Design review: a minibinder for an NTF2-family protein

The target is a nuclear transport factor 2 family protein from Alphaproteobacteria, and the sequence used may be a single domain of it. Structures and binding changes alike were computed by a model judging predicted interfaces; nothing here was measured.

Target sequence: MSESKDAVLRFYEAAASGDPDALAATVHEDFRAEAPPMLPWGGVTEGRDAVIARILPQLAANLNLETLKIASIYGEGEKVFVTLTAETLRGEPVMLGEDWTLRDGKPAAVRVYWFDPRPITDALAD

The starting design is a 79-residue minibinder built mostly of helices. The model could not place it on the target with confidence, so no starting contact can be named with any trust. Each variant below was built on the best design so far and compared with it.

Starting binder sequence: SLSAAERAELEAEIAELVERVAAKVRRKLAKRIGSAGLKSRSDTIAYTIYVLRRIGADDDVDADVLERVIAKLRRLLRQ

The predicted pose of the binder on its target:
């Protein structure tokens, strides 16, 4: 088990708890998150505090984070790729991939891919 | 179904909860977002819901009142 995979797993555990202080402890201060542009939190968010203030609440407002499950995790060196399933607050299934880059054994960036964003984007069009 | 008096009392409880929470929400937003933080109405509403749920878990807040406020905020996300 690589230390990089363990570091990313600690991030998901903290995210599932919904605790912003626990989440902050898992990533670098200059952490960067990139999300699909059609989502409300799309594009690049720079900085750990900005990611926590913007992205975590958006995820909690749209997904049931208690349903978040890791389907697969792959990693080598300071790159980790995770596939996940979760449910929207309406119980609709979503699937996503998260491409992690670490620095000195700690997460520095993530780029997120959604298999199908329509469970979120259709709810916005209501 | 709620009587007019029951609805008025519930609305007063919601208004009081919103006022108590607004100070905490504004402080947390200022602390974390700074001048370059939350960029959209959606970001702000999502953060408000998040804070309300954290306060509800830690404070002696009527769960039914809290859920009604959150439901109203969620409807605002669609605008």
């Amino acid at each position: 088990m690589s230390e990089s995979k363990d570091a990313v797993l600690r991030f998901y555990e903290a995210a599932a708890s919904g605790d912003p202080d626990a989440l902050a402890a898992t990533v670098h201060e200059d952490f960067r998150a990139e999300a699909p542009p059609m989502l409300p939190w799309g594009g690049v968010t720079e900085g750990r505090d900005a990611v926590i203030a913007r992205i975590l609440p958006q995820l909690a407002a749209n997904l049931n984070l208690e349903t978040l499950k890791i389907a697969s995790i792959y990693g080598e060196g300071e790159k980790v790729f995770v596939t996940l399933t979760a449910e929207t607050l309406r119980g609709e299934p979503v699937m996503l991939g998260e491409d992690w880059t670490l620095r000195d054994g700690k997460p520095a960036a993530v780029r997120v891919y959604w298999f199908d964003p329509r469970p979120i984007t259709d709810a916005l069009a209501d | 179904s709620l009587s007019a008096a029951e609805r008025a009392e519930l609305e007063a409880e919601i208004a009081e909860l919103v006022e108590r929470v607004a100070a905490k929400v504004r402080r947390k937003l200022a602390k974390r977002i700074g001048s370059a933080g939350l960029k959209s109405r959606s970001d702000t509403i999502a953060y408000t819901i998040y804070v309300l749920r954290r306060i509800g878990a830690d404070d002696d807040v009527d769960a039914d009142v809290l859920e009604r406020v959150i439901a109203k905020l969620r409807r605002l996300l669609r605008q």

1. The first variant carried Ile33Glu + Ala46Val + Arg54Ile. After these mutations, the binder was predicted to show a loss in affinity relative to the starting design, which was kept. Position 33 is in the binder's helix 2; 46 and 54 are in helix 3. The mutations put a charge in place of a greasy side chain, added a little bulk, and removed a positive charge. Neither placement was reliable, so contacts cannot explain the loss.

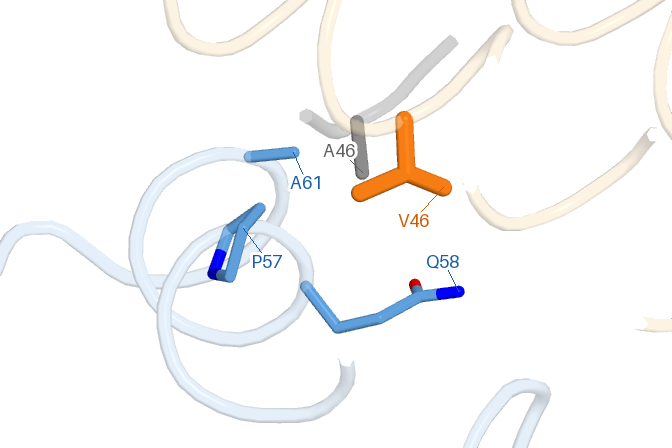
Binder mutation Ala46Val near target Pro57, Gln58 and Ala61, with the old side chain in gray, the new one in orange and the target in blue. In every panel, a dashed line is a polar contact in that particular model; a bond that most other predictions lack is treated as absent in the text.

2. Next came Asp43Thr + Tyr47Leu + Tyr50Trp, all in helix 3 of the binder. When they were introduced, the predicted complex with the target was no different in strength, and the starting design stayed. An acid became a neutral polar residue, one aromatic ring was lost and another enlarged. With both placements uncertain, any opposing effects could not be separated.

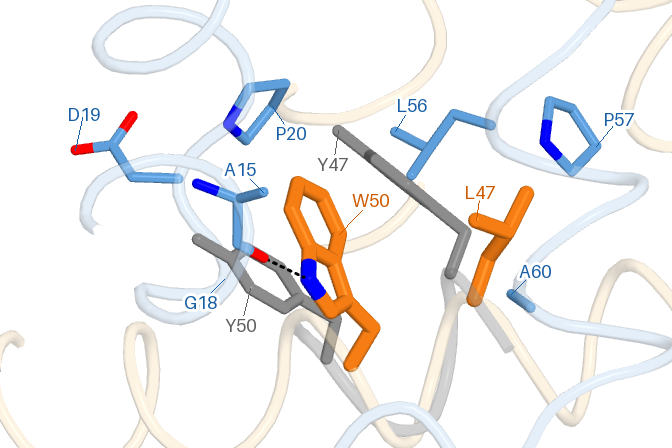
Binder mutations Tyr50Trp and Tyr47Leu, with the old binder laid onto the new pose, near target Ala15, Gly18, Asp19, Pro20, Leu56, Pro57 and Ala60.

3. This variant combined Asp43Ile + Ala46Pro in helix 3 with Arg78Tyr in helix 4. The computed verdict was destabilizing for binding, so the starting design was retained. Proline commonly disturbs a helix when placed inside one, which may have contributed. No dependable contacts were available before or after to test that idea.

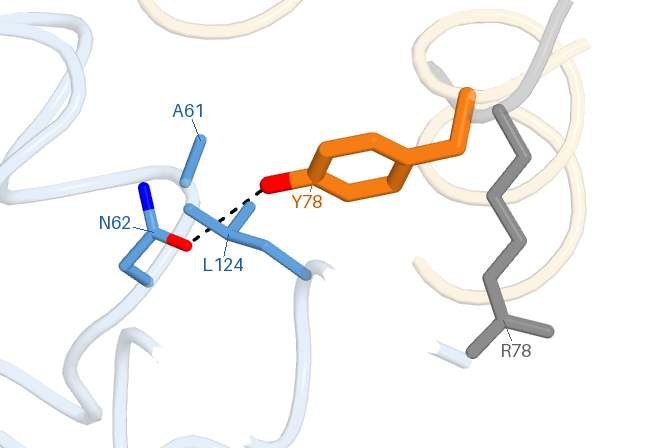
Binder mutation Arg78Tyr, with the old binder laid onto the new pose, near target Ala61, Asn62 and Leu124.

4. Here the mutations were Leu38Ala, in the loop before helix 3, Tyr50Ile in helix 3, and Arg78Asp in helix 4. With them in place, predicted binding fell, and the starting design was kept. Two side chains lost size or aromaticity, and the third reversed its charge. The interface remained too uncertain to say which change mattered.

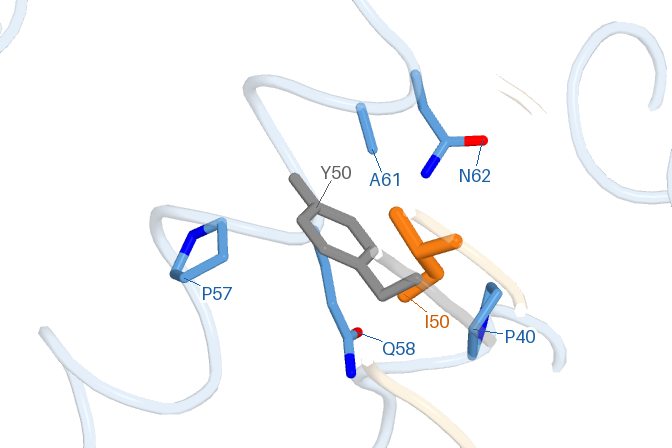
Binder mutation Tyr50Ile, with the old binder laid onto the new pose, near target Pro40, Pro57, Gln58, Ala61 and Asn62.

5. It was through Arg7Ser + Asp43Lys + Ala57Asp that the binder was next modified, and its predicted affinity for the target fell. The starting design stayed. Position 7 is in helix 1; the other two are in helix 3. Asp43Lys reversed a charge, which could hurt if that position faced a positive target residue, but the uncertain placements could not show whether it did.

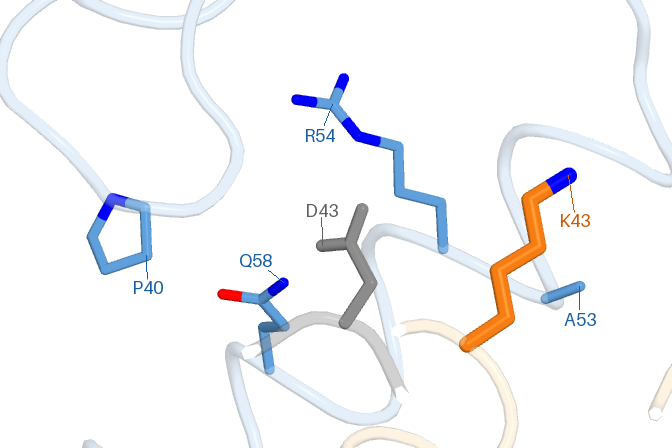
Binder mutation Asp43Lys near target Pro40, Ala53, Arg54 and Gln58.

6. This variant brought together Ile33Val in helix 2 and Tyr47Trp + Arg54Lys in helix 3. For binding to the target, the set was predicted to be harmful, and the starting design was kept. Two of the mutations were conservative: Val is slightly smaller than Ile, and Lys keeps Arg's positive charge. Trp was the larger change in shape, though no trustworthy contact linked it to the loss.

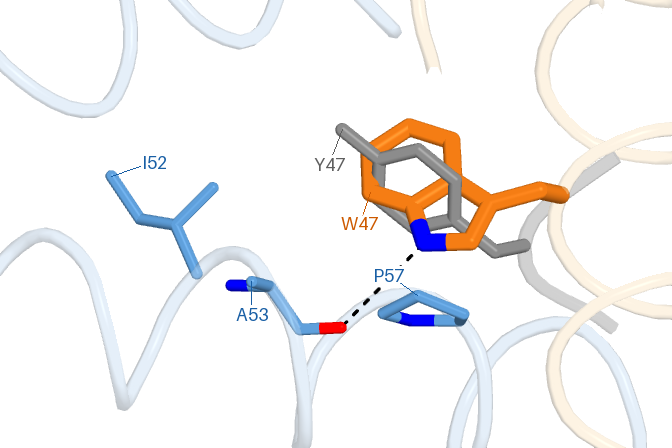
Binder mutation Tyr47Trp, with the old binder laid onto the new pose, near target Ile52, Ala53 and Pro57.

7. Three helix 3 mutations followed: Tyr47His + Tyr50Phe + Ala57Lys. After them, the binder was predicted to show parity in affinity with the starting design, which remained the reference. His is a smaller, more polar ring than Tyr, Phe is Tyr without its hydroxyl, and Lys adds a charge. Again, neither model gave a placement firm enough to interpret.

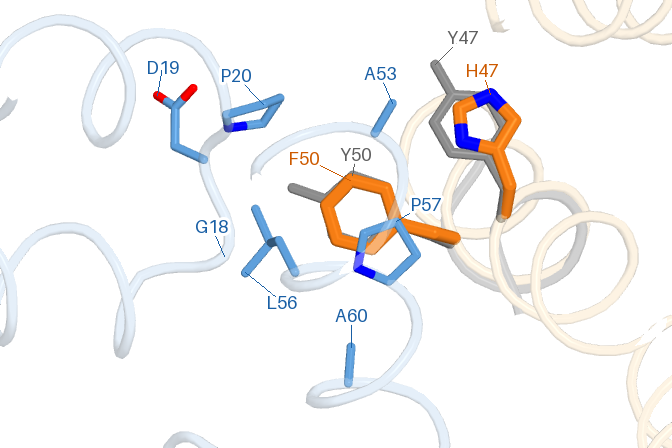
Binder mutations Tyr50Phe and Tyr47His near target Gly18, Asp19, Pro20, Ala53, Leu56, Pro57 and Ala60.

8. The next set was Ser35Ala in helix 2 with Tyr47Phe + Val51Thr in helix 3. When it was introduced, the predicted complex was far tighter, and this variant became the best design so far. The placement was now confident, with Phe47 against target Ala53. A mid-sized aromatic ring without a polar group plausibly suits that nonpolar neighbor. Ala35 and Thr51 made no lasting contact with the target, but the three mutations were not tested apart.

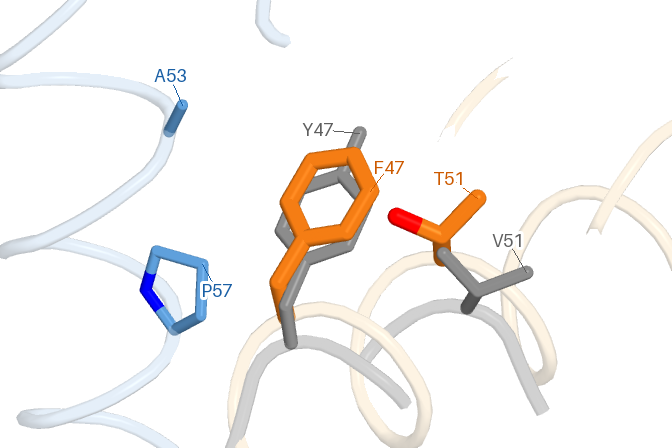
Binder mutations Tyr47Phe and Val51Thr near target Ala53 and Pro57.

9. This variant carried Ala35Ser, which restored the starting residue, plus Ala46Tyr in helix 3 and Ala71Ser in helix 4. The computed verdict was strongly destabilizing for binding, and the previous best was kept. Ala46 had been nestled against target Pro57 and Gln58, whereas positions 35 and 71 had no steady contact. The much larger Tyr may not have fitted there; the confident placement was lost.

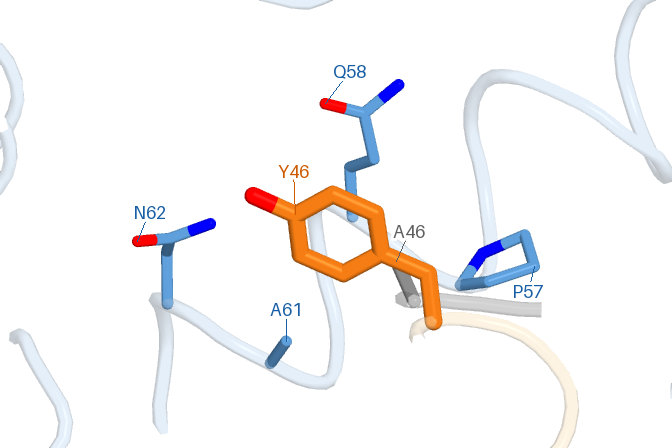
Binder mutation Ala46Tyr near target Pro57, Gln58, Ala61 and Asn62.

10. Leu38Ala + Ala46Val + Phe47Leu came next. With these in place, predicted binding fell steeply, and the best design so far was unchanged. All three positions had been in contact: Leu38 with target Ala53 and Arg54, Ala46 with Pro57 and Gln58, and Phe47 with Ala53. Shortening Leu38 probably gave up nonpolar contact, but the loss of a reliable placement cannot be assigned to one mutation.

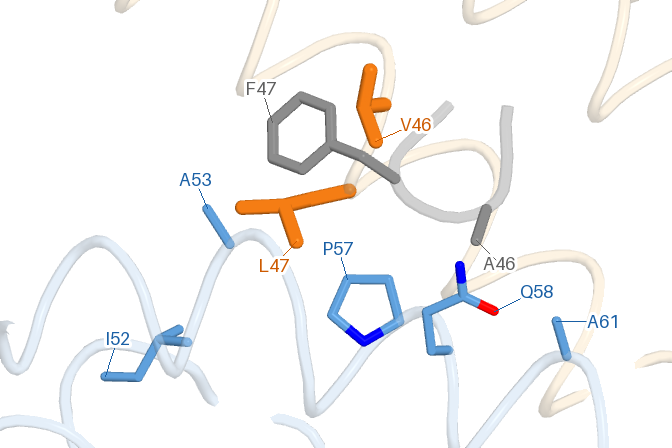
Binder mutations Phe47Leu and Ala46Val, with the variant laid onto the earlier design's pose, near target Ile52, Ala53, Pro57, Gln58 and Ala61.

11. It was through Asp43Glu + Ala46Glu + Tyr50Trp, all in helix 3, that the binder was next modified, and its predicted affinity fell sharply. The best design did not change. Asp43 had formed a salt bridge with target Arg54 and a hydrogen bond to Gln58. Tyr50 had hydrogen-bonded to the Gly18 backbone and lain against Leu56, Pro57 and Ala60. Glu43 kept the charge but was longer, so charge alone may not be enough there. No confident contacts remained.

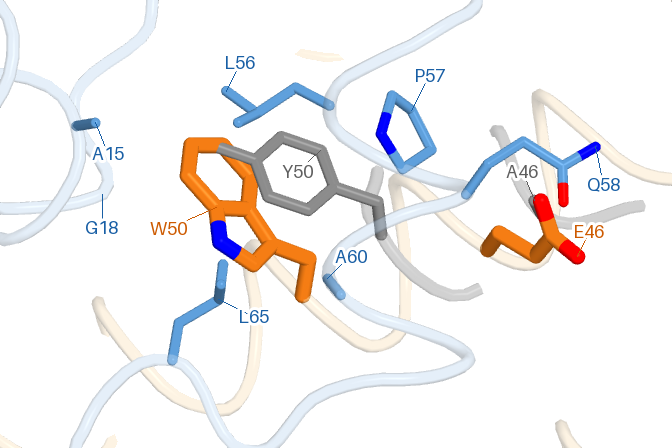
Binder mutations Tyr50Trp and Ala46Glu near target Ala15, Gly18, Leu56, Pro57, Gln58, Ala60 and Leu65.

12. The mutations here were Leu38Val in the loop, Phe47Leu in helix 3 and Arg74Ile in helix 4. For binding to the target, they were predicted to be very harmful, so the best design stayed. This time the placement could be read. Val38 kept target Ala53 but lost Arg54, Leu47 moved from Ala53 to Pro57, and Ile74 lost a marginal touch on Leu89. The binder's own Arg54 also lost its contact with target Pro20. Smaller side chains at 38 and 47 probably covered the surface less well.

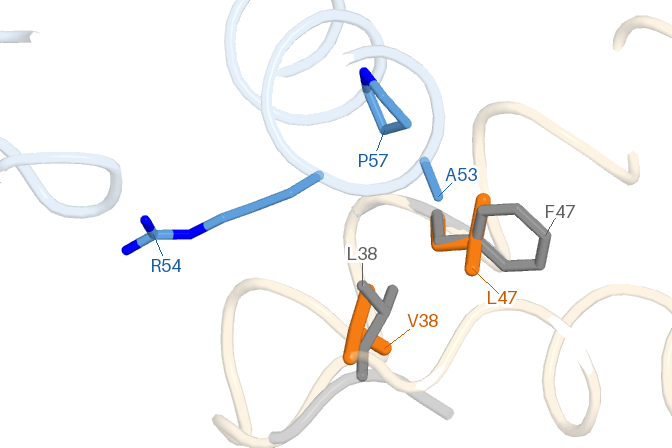
Binder mutations Leu38Val and Phe47Leu near target Ala53, Arg54 and Pro57.

13. This variant combined Ala36Ser in helix 2, Phe47Met in helix 3 and Arg74Lys in helix 4. After these mutations, the binder was predicted to show a large loss in affinity relative to the best design so far, which was kept. Position 36 had no steady target contact, and Arg74 only grazed Leu89. Phe47 had the firmer contact, with Ala53; Met is nonpolar but lacks the ring, a possible reason for the loss.

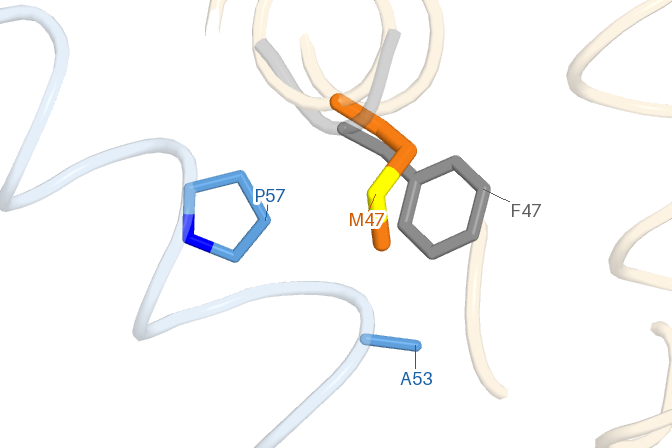
Binder mutation Phe47Met near target Ala53 and Pro57.

14. Ala46Gly + Phe47His in helix 3 were joined by Leu77Ile in helix 4. When they were introduced, the predicted complex was far weaker, and the best design held its place. Ala46 had contacted target Pro57 and Gln58, Phe47 had contacted Ala53, and Leu77 had made only a glancing contact with Ala61. Gly removes the small side chain at 46 and His is more polar than Phe, so nonpolar contact was probably lost.

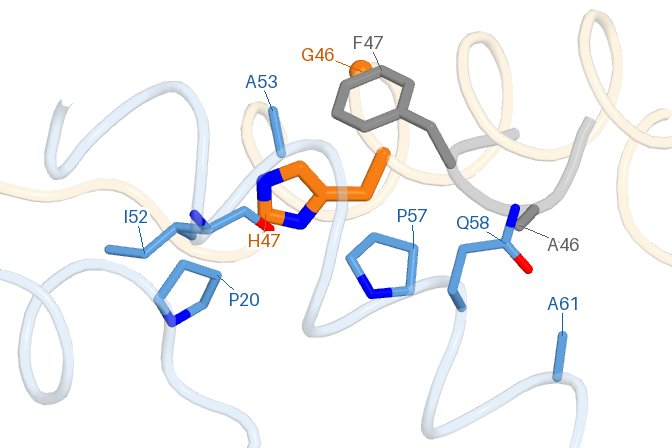
Binder mutations Phe47His and Ala46Gly, with the variant laid onto the earlier design's pose, near target Pro20, Ile52, Ala53, Pro57, Gln58 and Ala61.

15. Next were Arg32Lys in helix 2, Tyr50Phe in helix 3 and Ile70Val in helix 4. The computed verdict was stabilizing for binding, and this variant became the best design so far. Phe50 gave up the hydrogen bond to the Gly18 backbone, kept Leu56, Pro57 and Ala60, and added Pro20. A less polar ring plausibly suits that greasy patch. Arg74 also gained a hydrogen bond to the Ala61 backbone. Positions 32 and 70 had no steady target contact, but the gain was not isolated to Phe50.

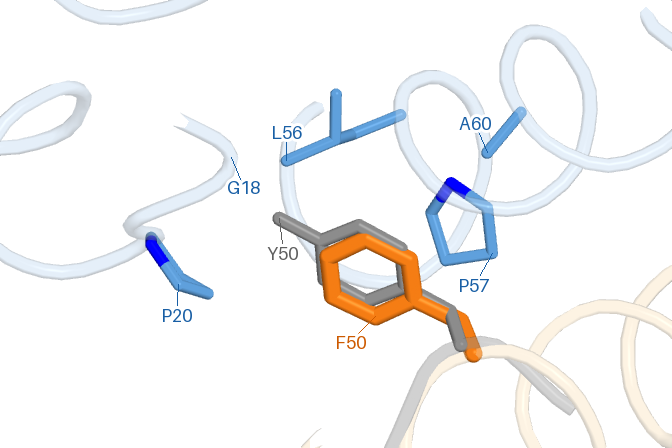
Binder mutation Tyr50Phe near target Gly18, Pro20, Leu56, Pro57 and Ala60.

16. This variant carried Gly34Glu in helix 2 and Ile45Val + Gly56Ala in helix 3. With them in place, predicted binding rose, and they were carried forward in the new best design so far. None of the three positions had a steady target contact before or after, so the interface does not explain the gain. Replacing Gly within helices may have steadied the binder itself, but that is only an inference.

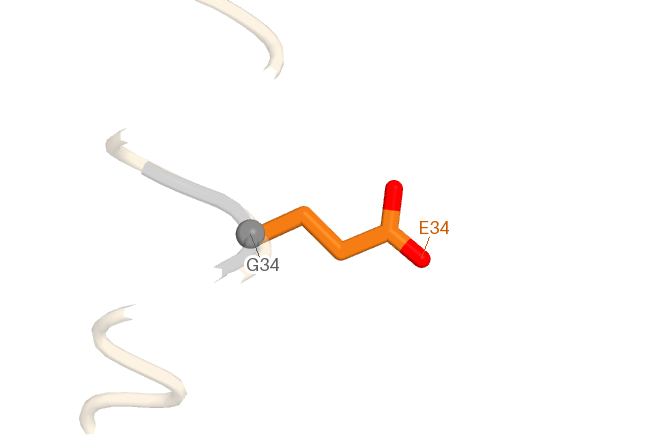
Binder mutation Gly34Glu, with no target residue close enough to be drawn.

17. It was through Gly37Ile + Asp43Phe + Phe50Tyr that the binder was then modified, and its predicted affinity fell sharply. The previous best was kept. Loop residue Gly37 had no steady contact, but Asp43 held its salt bridge with target Arg54 and its hydrogen bond to Gln58, and Phe50 sat against Pro20, Leu56, Pro57 and Ala60. Phe43 could not replace the lost charge, a likely contributor. Restoring Tyr50 in this company does not show its separate effect.

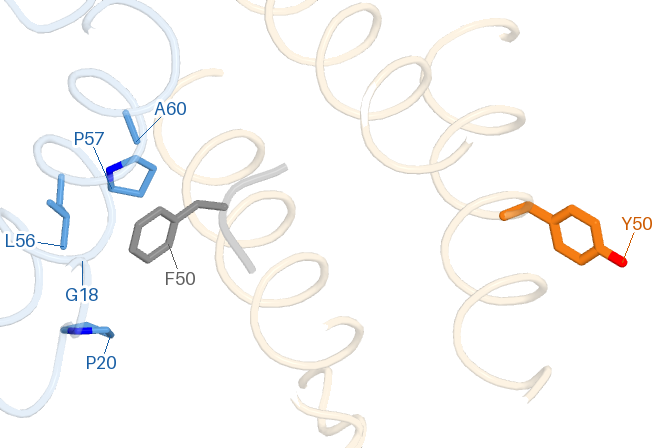
Binder mutation Phe50Tyr, with the variant laid onto the earlier design's pose, near target Gly18, Pro20, Leu56, Pro57 and Ala60.

18. Helix 3 then received Ala46Trp + Phe50Ile + Arg54Met. For binding to the target, this set was predicted to be very harmful, and the best design was unchanged. Ala46 had contacted target Pro57 and Gln58, Phe50 its nonpolar patch, and the binder's Arg54 both Pro20 and, through a salt bridge, Asp19. Met54 could not keep that charge pairing, a probable part of the loss. The large Trp and the ringless Ile were changed alongside it.

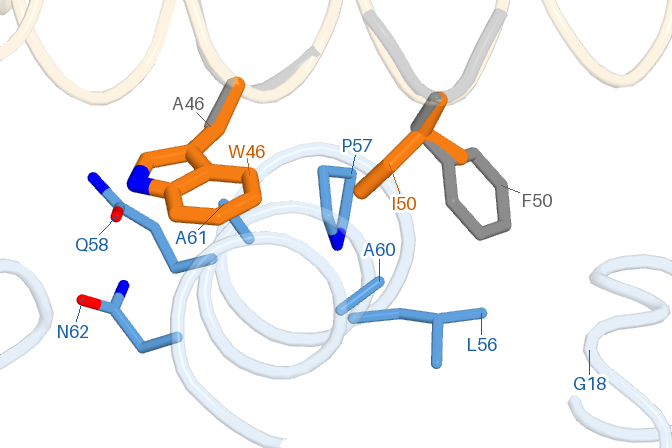
Binder mutations Phe50Ile and Ala46Trp, with the variant laid onto the earlier design's pose, near target Gly18, Leu56, Pro57, Gln58, Ala60, Ala61 and Asn62.

19. The last variant carried Lys31Glu in helix 2 and Ala46Asp + Arg54Phe in helix 3. After these mutations, the binder was predicted to show a large loss in affinity relative to the best design so far. Lys31 had no steady target contact. Asp46 put a charge where Ala had met Pro57 and Gln58, while Phe54 could not maintain the salt bridge with target Asp19. Losing that pairing probably mattered, though the mutations were not separated.

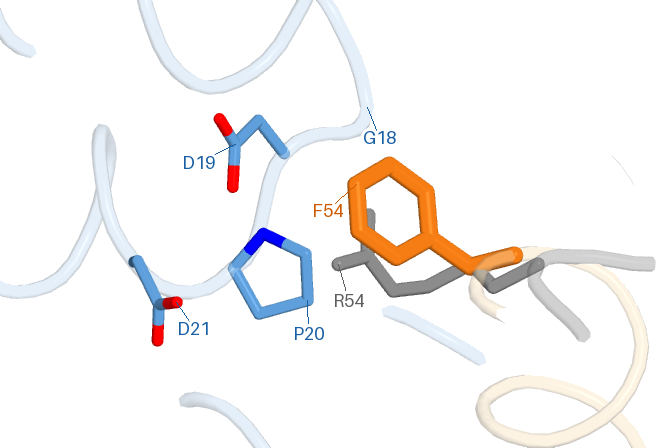
Binder mutation Arg54Phe near target Gly18, Asp19, Pro20 and Asp21.

The variant from paragraph 16 therefore finished as the overall best, predicted to bind far better than the starting design.

Final binder sequence: SLSAAERAELEAEIAELVERVAAKVRRKLAKKIEAAGLKSRSDTVAFTIFTLRRIAADDDVDADVLERVVAKLRRLLRQ

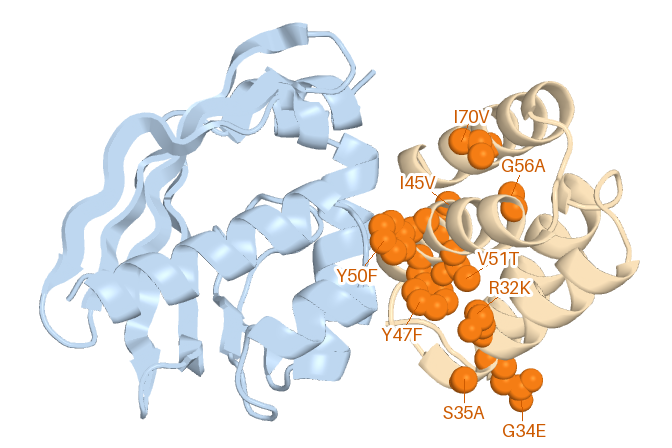
The whole final complex, with the target in pale blue, the binder in pale orange and the side chains that differ from the start as orange spheres.

What this target wants, as far as the predictions favor anything, is a compact helix 3 surface, helped by the loop before it. Position 47 favors Phe against Ala53 and Pro57; Leu, Met, His and Trp never came out ahead there. Position 50 favors Phe against Pro20, Leu56, Pro57 and Ala60, while Trp and Ile brought no gain. Position 46 favors Ala beside Pro57 and Gln58: larger, charged, Pro and Gly replacements all appeared in weaker variants. Leu38 is favored over Ala or Val for covering Ala53 and Arg54.

Charge matters at two places. Asp43 pairs with target Arg54 and hydrogen-bonds to Gln58, and none of its replacements, even Glu, appeared in an improved variant. The binder's Arg54 pairs with target Asp19 and touches Pro20; Lys, Ile, Met and Phe all accompanied losses. Ser42 hydrogen-bonds to Gln58 through both its backbone and its side chain, but was never varied, so keeping it is a precaution. Because every variant changed three residues, these are preferences drawn from combinations. The predictions favor avoiding bulk or charge at 46, ringless or more polar side chains at 47, and loss of the charges at 43 and 54.